# An antibody Fv against a DUF6984 domain

A tryptophan lay on one strand of the target site, its broad indole ring offering a nonpolar surface next to acidic side chains. The target was a DUF6984 domain-containing protein from unclassified Bacteroidota, and the binder was an antibody Fv. All structures and outcomes described here were predicted by computation, and none was checked by experiment.

Target sequence: MRKLYQKEKLLINCILEGKSHEYDIENLYVSEMNDGGMGSLYFIMEDKDEHYRKMGRMIVEKQFLDTDNVPILVSLNVDEDGYLFELDIWRADFGIILEYPTC

Starting design: VH: EVKLVESGGGLGQPGGSLRLSCATSGFNFSFYQLNWARQPPGKALEWLGFINDLDDDVTTEYSASVKGRFTISRDNSQGILYLQMNTLRAEDSATYYCARRSSSRIDYWGQGTSVTVSS VL: DVLMTQTPLSLPVSLGDQASISCRFSQSDDESNVFVIVEWYLQKSGQSPKLLIYKTIMRDSGVPDRFSGSGSGTDFTLKISRVEAEDLGVYYCFQKSGNLRTFGGGTKLEIK

Modelled complex:
């Protein structure tokens, strides 16, 4: 469990665009997914039991190209109460991300 | 408990219409993308379309096989998904399923309702 | 239109065998920059489909680790390392590419 890195905050705010003011991400805690180094994150809510949090819906999805032109798909998911749940980052060939996506 | 229950199936006539309903419970209905799929007897599943209500922007998409003939709609207050089937054809005979999509996966399916269009 | 070719159509096995099911995505000339995500579903006789694998490689909650998904680009595989009786039924791959959605033709896993 850790706070977001600056590059992660920049990505999240960028893909949120006009919605970024609806989410206060500066002090959110995350845990890294075991996804083979692609950088996906779970958002942690210390005041909620994670057994009660269920995945709801995706609020944004954006495609990027890595430096070798392999697509990267980034999506941001919320739980059933509308709180950030998951940041998914994954590369089309499941390889390690060569350059973290930026807008 | 998440539940989806299809109804409204039955016998249809070529060129006619039928309206299917999918009653839901156990989840925040308006939060999810909802899908229709079908399966003709003894054949493969076929995706038909979805309806998504994201940030006051309702969008629908349809497979080429039904586009222009079928319409997906939803009643958020009652938690009911609809499939309006117009200009029915014999090849529309199938079991019809509604399904909930949670982000990157379809995680719940109804039991299905049978539609037969006479040849 | 998007084409998803699933093979084999029928896969007879003995219990304990390894099984391997393939899906290949064929792109039409009007579709550029294919980025295919597959899901795998099992439909047992008389039942609705149930999710096994999403995001090509991720097992759904409660799915045994004998199931594994793999692949990239246009070629995808579901493997079952040791088939059990509860694994019998029809397997479908399902692809998402932009707004396009397609099921494969299905693979019936059955006892020889």
């Amino acid at each position: 469990m850790r706070k977001l890195y600056q590059k992660e905050k920049l990505l999240i705010n960028c893909i949120l665009e006009g919605k970024s003011h609806e989410y206060d991400i500066e002090n959110l805690y995350v845990s890294e997914m075991n996804d083979g180094g692609m950088g996906s994150l779970y958002f942690i809510m210390e005041d909620k039991d994670e057994h009660y949090r269920k995945m709801g819906r995706m609020i944004v999805e954006k495609q990027f190209l890595d430096t070798d032109n392999v697509p990267i798909l980034v999506s941001l998911n919320v739980d059933e109460d509308g709180y950030l749940f998951e940041l998914d980052i994954w590369r089309a060939d499941f390889g390690i991300i060569l350059e973290y996506p930026t807008c | 408990e998440v539940k989806l229950v299809e109804s409204g199936g039955g016998l249809g006539q070529p060129g006619g219409s039928l309206r299917l309903s999918c009653a839901t419970s156990g989840f925040n209905f308006s939060f999810y993308q909802l899908n229709w799929a079908r399966q003709p007897p003894g054949k493969a599943l076929e995706w038909l379309g979805f309806i998504n209500d994201l940030d006051d922007d309702v969008t629908t998409e349809y497979s080429a096989s039904v586009k222009g003939r079928f319409t997906i709609s939803r009643d958020n207050s009652q938690g009911i998904l609809y499939l309006q089937m117009n200009t029915l054809r014999a090849e529309d005979s199938a079991t019809y399923y509604c399904a909930r999509r949670s982000s990157s996966r379809i995680d719940y399916w109804g039991q299905g309702t049978s539609v037969t269009v006479s040849s | 239109d998007v084409l998803m070719t699933q093979t084999p159509l029928s896969l007879p096995v003995s219990l304990g065998d390894q099984a391997s099911i393939s899906c290949r995505f064929s792109q039409s000339d009007d579709e550029s920059n294919v980025f295919v995500i597959v899901e795998w579903y099992l439909q047992k006789s008389g039942q609705s489909p149930k999710l096994l694998i999403y995001k090509t490689i991720m097992r759904d909650s409660g799915v045994p680790d004998r199931f594994s998904g793999s692949g990239s680009g246009t070629d995808f595989t579901l493997k079952i390392s040791r088939v059990e009786a509860e694994d019998l039924g029809v397997y479908y791959c399902f692809q998402k590419s932009g707004n396009l959605r397609t099921f494969g033709g299905g693979t019936k896993l059955e006892i020889k």

Residues are numbered sequentially along each chain, without an antibody numbering scheme. Binder residues are labelled heavy-chain or light-chain.

In the starting model, the target's tryptophan, Trp90, was met by light-chain Phe35, Ile37 and Lys55, and the lysine also formed salt bridges with target Glu86 and Asp88. Light-chain Thr56 and Ile57 rested against target Phe94. The heavy chain covered the target's Met55–Arg57 segment and reached its Asn77 and Glu80.

## CDR-H3 and CDR-L1

Relative to the starting design, heavy-chain Ser102Asp/Ser103Tyr weakened the predicted association with the target. In CDR-H3, heavy-chain Ser102 had hydrogen-bonded to the backbone of target Gly56, while heavy-chain Ser103 had touched target Met55 and hydrogen-bonded to target Asn77. The candidate could not be placed reliably, so its new contacts were unknown. Small hydroxyl groups may have suited this close approach better than a carboxylate and a large ring.

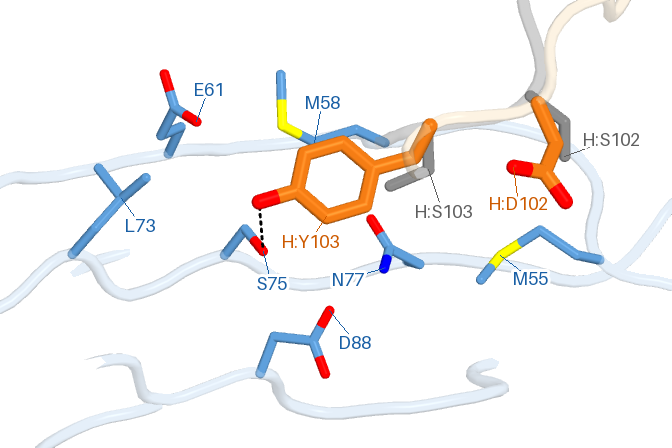
Heavy-chain Ser102Asp/Ser103Tyr is shown with old side chains in gray, new ones in orange, and target residues including Met55, Met58 and Asn77 in blue. Only one of the repeated predictions is pictured each time, with dashes for its possible hydrogen bonds; some don't hold up in repeat predictions, and the text doesn't count them.

Against the running best, still the starting design, heavy-chain Arg100Ile with light-chain Phe35Tyr probably bound worse, according to the prediction. The arginine had formed a salt bridge with target Glu80, which isoleucine could not supply. The CDR-L1 phenylalanine had lain among target Pro71, Leu73, Trp90, Arg91 and Ala92, a largely nonpolar setting for an added hydroxyl. No dependable model emerged to show which change mattered, and both were dropped.

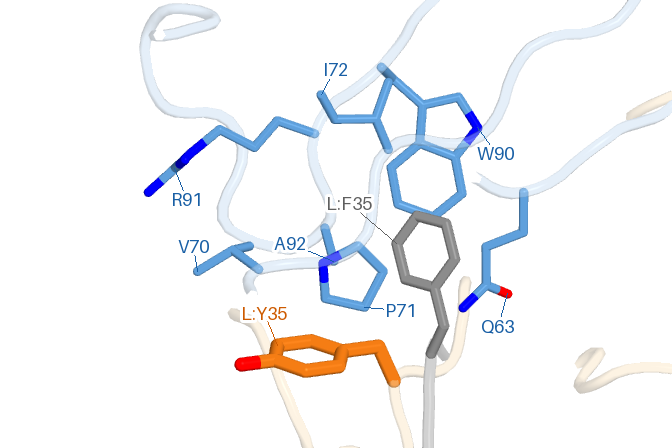
Light-chain Phe35Tyr is shown with target Pro71, Trp90, Arg91 and Ala92.

## CDR-H1 and the contacts around target Trp90

Bearing heavy-chain Phe31Trp/Leu54Glu/Ser104His and light-chain Lys55Arg, the binder was predicted to bind the target more strongly. At heavy-chain position 31, in CDR-H1, the larger ring kept contact with target Arg57 and exchanged target Gly56 and Val78 for Glu80 and Gly82. Heavy-chain His104 hydrogen-bonded to target Ser75 and leaned on Trp90, where serine had made no lasting contact. Light-chain Arg55 gave up the salt bridge to target Glu86, kept its contacts with Asp88 and Trp90, and added hydrogen bonds to target Ser40 and the Ile89 backbone.

Heavy-chain Glu54 found no steady partner, although the leucine had only grazed the target. Losses elsewhere included the link from heavy-chain Asp53 to target Arg57 and that from heavy-chain Asp55 to target Lys19. The gains presumably outweighed these, but no single mutation could be credited. This candidate became the running best.

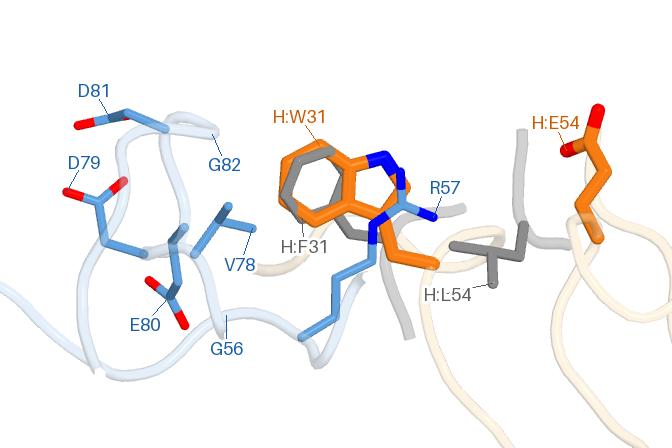
Heavy-chain Phe31Trp/Leu54Glu is shown with target Gly56, Arg57, Glu80 and Gly82.

Incorporating light-chain Val34Phe/Phe35Tyr/Tyr54Ser/Ile57Leu was expected to reduce affinity greatly. Light-chain Phe35 had nestled against target Pro71–Leu73 and Trp90–Ala92, and light-chain Ile57 against target Phe94. Light-chain Val34 had lacked a steady contact, and the framework tyrosine had merely brushed target Glu86. Reshaping the nonpolar contacts may have spoiled their fit, but the modelled complex was too uncertain to confirm this.

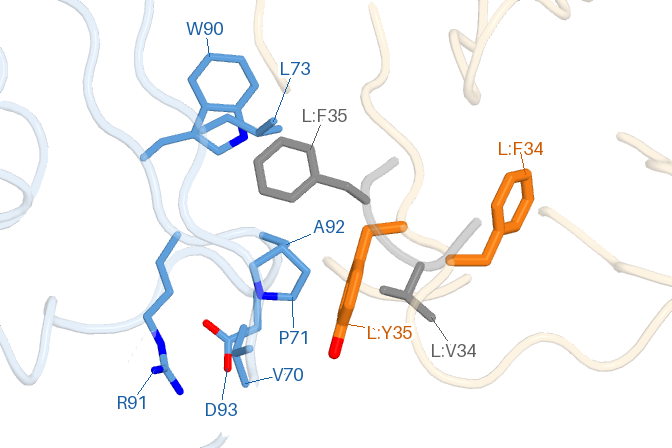
Light-chain Val34Phe/Phe35Tyr is shown with target Pro71, Leu73, Trp90 and Ala92.

All told, the candidate with heavy-chain Trp31Glu/Asp55Trp/Ser103Leu and light-chain Ile37Trp was computed to bind far more weakly. It had no well-defined position on the target. Glutamate replaced a ring that had lain against target Glu80, which could have caused repulsion, and leucine could not keep the serine's hydrogen bond to target Asn77. The light-chain tryptophan may also have crowded target Trp90. Heavy-chain Asp55 had held no steady contact to lose.

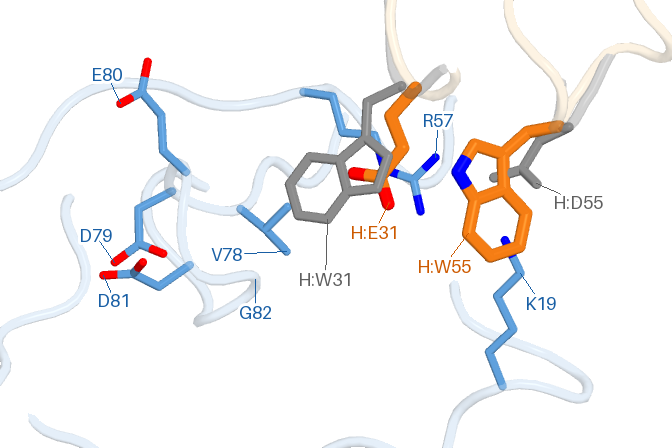
Heavy-chain Trp31Glu/Asp55Trp is laid onto the earlier design's pose, with target Lys19, Arg57 and Glu80.

Relative to the running best, heavy-chain Ser102Asp with light-chain Tyr54Lys/Arg55Pro/Ile57Tyr sharply weakened the predicted association. Proline could offer neither the arginine's salt bridge to target Asp88 nor its hydrogen bonds, and might have distorted CDR-L2. The serine bonded to target Gly56 and the isoleucine beside target Phe94 were replaced at the same time. Without a trustworthy structure, these remained only possible causes.

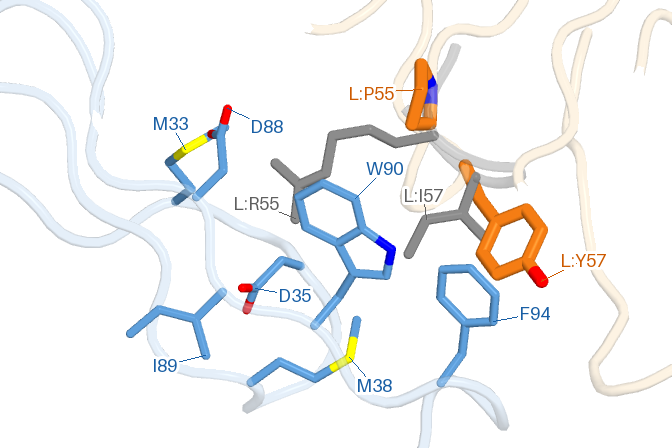
Light-chain Arg55Pro/Ile57Tyr is laid onto the earlier design's pose, with target Asp88, Trp90 and Phe94.

Compared with the running best, heavy-chain Tyr108Asp with light-chain Arg55Ile probably bound far better, by the prediction. At the end of CDR-H3, aspartate formed a salt bridge with target Lys54, which tyrosine had scarcely reached. Light-chain Ile55 gave up the arginine's polar bonds but stayed against target Asp88 and Trp90 and also met Phe94. A compact hydrocarbon plausibly suited these aromatic rings while avoiding the cost of stripping water from a charge, although the two mutations were never separated.

Heavy-chain Val2 also came against target Lys54, heavy-chain Arg100 bonded to the backbone of target Met55, and heavy-chain His104 switched its hydrogen bond from target Ser75 to Glu61. Both mutations were carried forward.

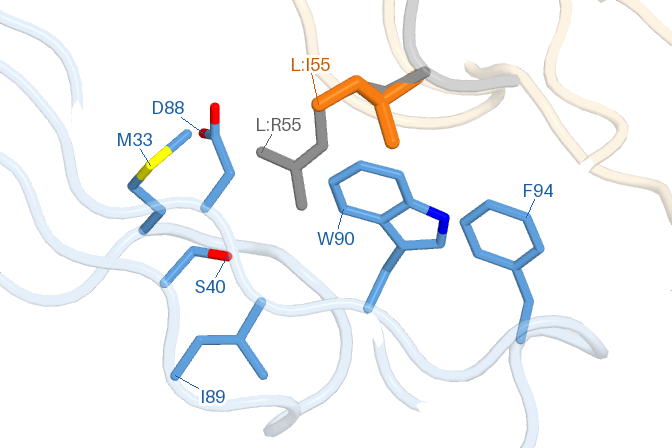
Light-chain Arg55Ile is shown with target Ser40, Asp88, Trp90 and Phe94.

Bearing light-chain Asn33Gly/Phe35Leu/Ile55Arg, the binder was predicted to bind much less strongly. Arginine returned in place of the isoleucine beside target Trp90 and Phe94, and leucine replaced a ring that by then lay against target Gln63 and Leu73. The asparagine had made no stable contact, though glycine could have loosened CDR-L1. The result fitted a preference for isoleucine at light-chain position 55, but the other mutations and an unresolved binding geometry left this unproven.

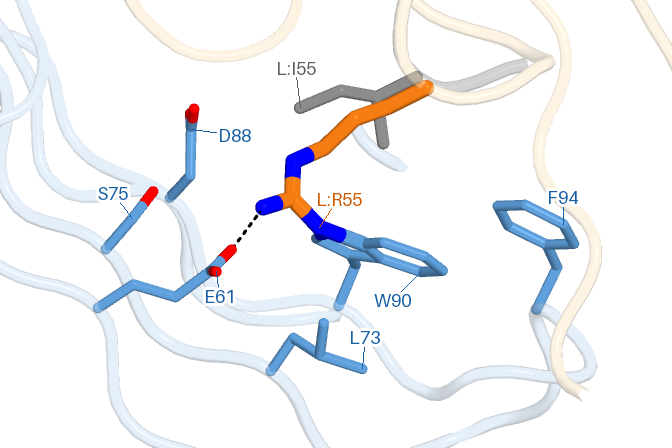
Light-chain Ile55Arg is shown with target Asp88, Trp90 and Phe94.

## The heavy-chain loops and the light-chain periphery

Incorporating heavy-chain Asp53Asn/Ser102Asp/Arg105Ser reduced the computed affinity. Heavy-chain Asp102 touched target Met55 but lacked the serine's hydrogen bonds to the target backbone at Met55 and Gly56. Heavy-chain Ser105 lost the arginine's contact with target Met55, and heavy-chain Asn53 only skimmed target Arg57. Heavy-chain Ser103 gained a backbone hydrogen bond, while heavy-chain Val2, Arg100 and His104 lost their recently acquired interactions. A looser hold around target Met55 was a reasonable explanation.

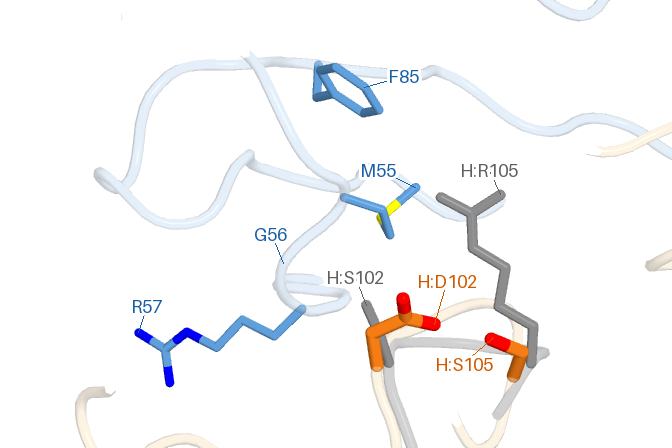
Heavy-chain Ser102Asp/Arg105Ser is shown with target Met55, Gly56, Arg57 and Phe85.

All told, the light-chain Val34Ile/Val36Leu/Asn99Asp candidate was predicted to bind more strongly. Direct contacts did not explain this, since light-chain Ile34 and Asp99 had no steady target partner and light-chain Leu36 only just reached target Phe94. Across the interface, heavy-chain Ser102 settled against target Met55, heavy-chain Ser103 made a backbone-to-backbone hydrogen bond with target Gly56, and heavy-chain His104 returned from target Glu61 to Ser75. The mutations may have acted indirectly, by adjusting how the loops sat. This candidate became the running best.

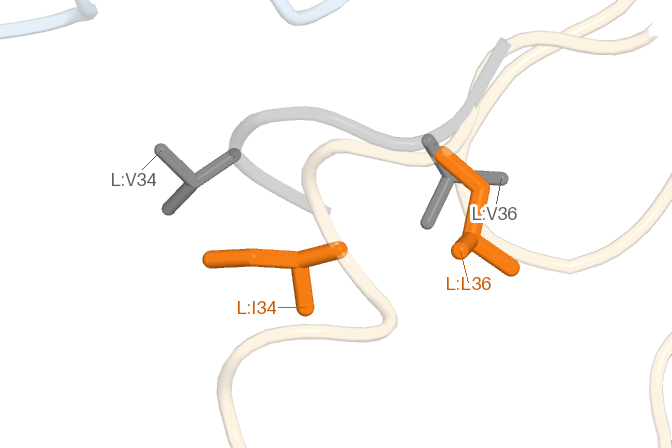
Light-chain Val34Ile/Val36Leu is shown with the old binder laid onto the new pose and no target residue near enough to draw.

## Around target Met55 and Arg57

Relative to the running best, heavy-chain Trp31Glu/Ser103Leu/Arg105Leu with light-chain Ile55Tyr greatly weakened the modelled association. The leucines could not reproduce the serine's hydrogen bond to target Asn77 or the salt bridge that the arginine by then made with target Glu86. The indole against target Arg57 was also removed, and a bulkier ring replaced the isoleucine beside target Trp90. Any of these could have contributed, and no credible placement was found.

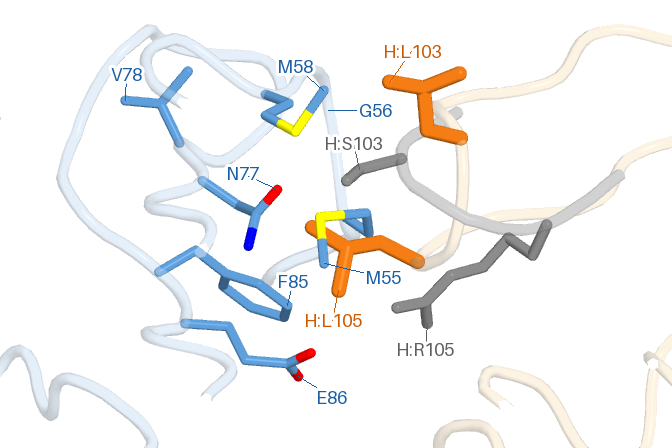
Heavy-chain Ser103Leu/Arg105Leu is laid onto the earlier design's pose, with target Met55, Asn77 and Glu86.

Against the same running best, heavy-chain Trp31Arg/Ser102Tyr with light-chain Ile55Lys/Arg59Tyr probably bound far worse, as computed. Only the old contacts offered clues, because the new complex was poorly defined. Arginine at heavy-chain position 31 might have repelled target Arg57, tyrosine might have crowded target Met55, and lysine restored a charge at the position facing target Trp90 and Phe94. Light-chain Arg59 had made only glancing contact with target Asn34 and Tyr42.

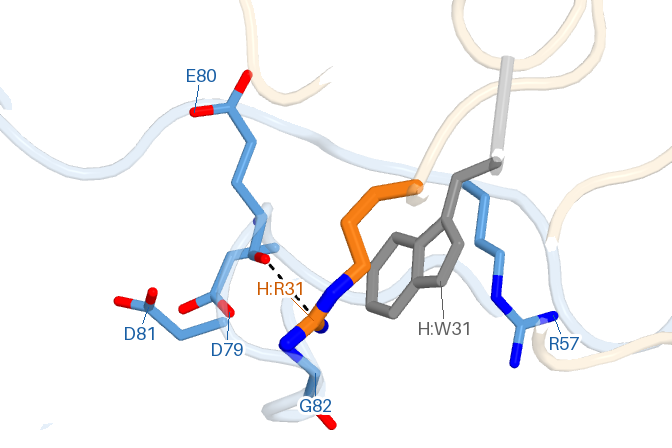
Heavy-chain Trp31Arg is shown with target Arg57, Asp79, Glu80, Asp81 and Gly82.

Bearing heavy-chain Ser103Tyr and light-chain Tyr54Ala, the binder was expected to bind much less strongly. The serine had fitted among target Met55, Arg57 and Met58 while bonding to Gly56 and Asn77, probably leaving little room for a ring. The light-chain tyrosine had by then come to rest on target Glu86 with a hydrogen bond, which alanine could not replace. The candidate's own contacts could not be established.

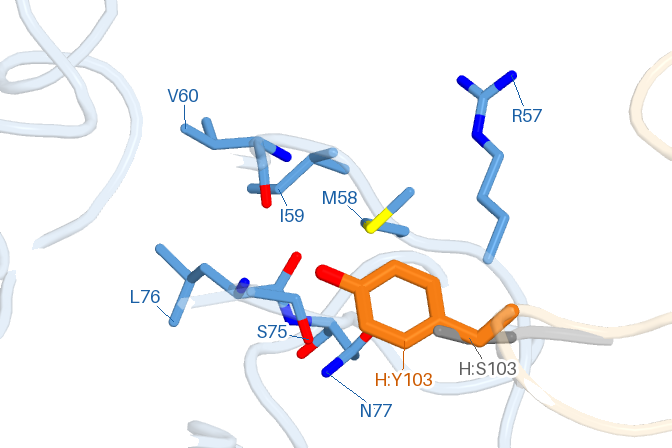
Heavy-chain Ser103Tyr is laid onto the earlier design's pose, with target Arg57, Met58, Ser75 and Asn77.

Incorporating heavy-chain Arg105Asn/Asp107Asn lowered the predicted affinity. The arginine had lain along target Met55 and paired with Glu86, whereas the shorter, neutral asparagine held neither. Heavy-chain position 107 remained marginal beside target Lys54, and the backbone bond between heavy-chain Ser103 and target Gly56 disappeared. Losing the arginine seemed the likelier cause, though it was not tested alone.

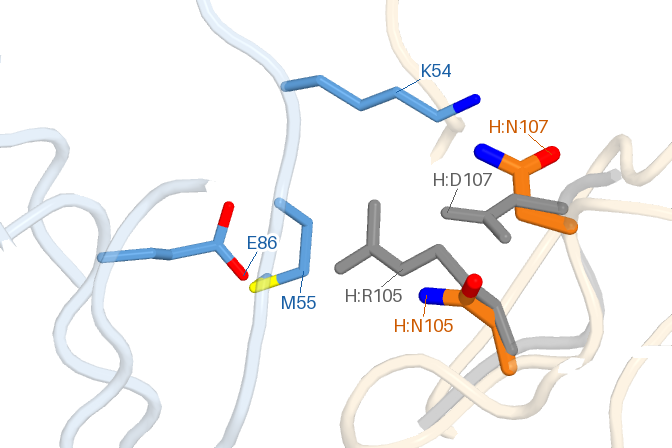
Heavy-chain Arg105Asn/Asp107Asn is shown with target Lys54, Met55 and Glu86.

All told, the candidate with heavy-chain Asp55Met/Ser102Thr and light-chain Ile37Thr was modelled as binding far more weakly. Methionine kept contact with target Arg57 but lost the salt bridge that aspartate had come to form there. Heavy-chain Thr102 only grazed target Met55 and Gly56, and light-chain Thr37 lost the isoleucine's hold on target Trp90 and Phe94. The binder shifted, gaining some contacts but breaking the links from heavy-chain Asp108 to target Lys54 and from light-chain Tyr54 to target Glu86. The fit of both chains appeared to suffer, and the running best stood.

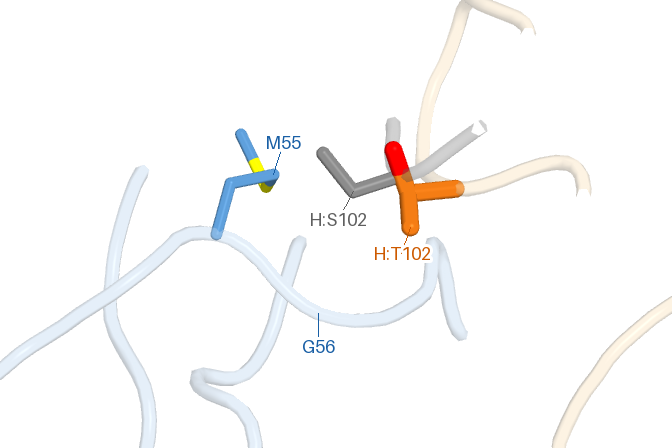
Heavy-chain Ser102Thr is shown with target Met55 and Gly56.

## The whole interface

The best design overall carried heavy-chain Phe31Trp/Leu54Glu/Ser104His/Tyr108Asp and light-chain Val34Ile/Val36Leu/Lys55Ile/Asn99Asp. It was predicted to bind far better than the starting design, and its interface was modelled with confidence.

Final design: VH: EVKLVESGGGLGQPGGSLRLSCATSGFNFSWYQLNWARQPPGKALEWLGFINDEDDDVTTEYSASVKGRFTISRDNSQGILYLQMNTLRAEDSATYYCARRSSHRIDDWGQGTSVTVSS VL: DVLMTQTPLSLPVSLGDQASISCRFSQSDDESNIFLIVEWYLQKSGQSPKLLIYITIMRDSGVPDRFSGSGSGTDFTLKISRVEAEDLGVYYCFQKSGDLRTFGGGTKLEIK

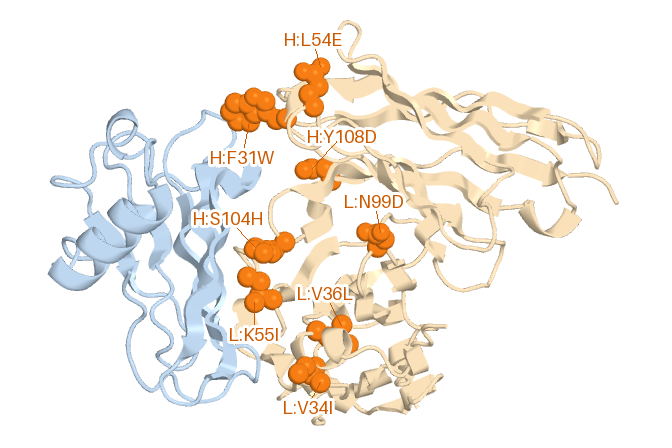
The whole final complex is shown with the target in pale blue, the binder in pale orange, and side chains that differ from the start as orange spheres.

Over target Trp90 and Phe94, the predictions favored aliphatic side chains, with isoleucine at light-chain positions 37, 55 and 57. Rings bordered this patch: heavy-chain His104 joined target Trp90 and Ser75, light-chain Phe35 covered target Pro71 and Ala92, and light-chain Tyr54 bonded to target Glu86. Along the target's Lys54–Met58 stretch, they favored small serines at heavy-chain positions 102 and 103 and a large aromatic side chain at heavy-chain position 31. Complementary charges completed the fit, with heavy-chain Asp55, Arg100, Arg105 and Asp108 facing target Arg57, Glu80, Glu86 and Lys54, respectively.

The predictions disfavored candidates that enlarged either serine, put a charge at heavy-chain position 31, removed the salt-bridging heavy-chain arginines, or replaced light-chain Phe35, Ile37, Tyr54 or Ile55. Because the mutations always came in groups, each of these preferences remained an inference from the combinations tried.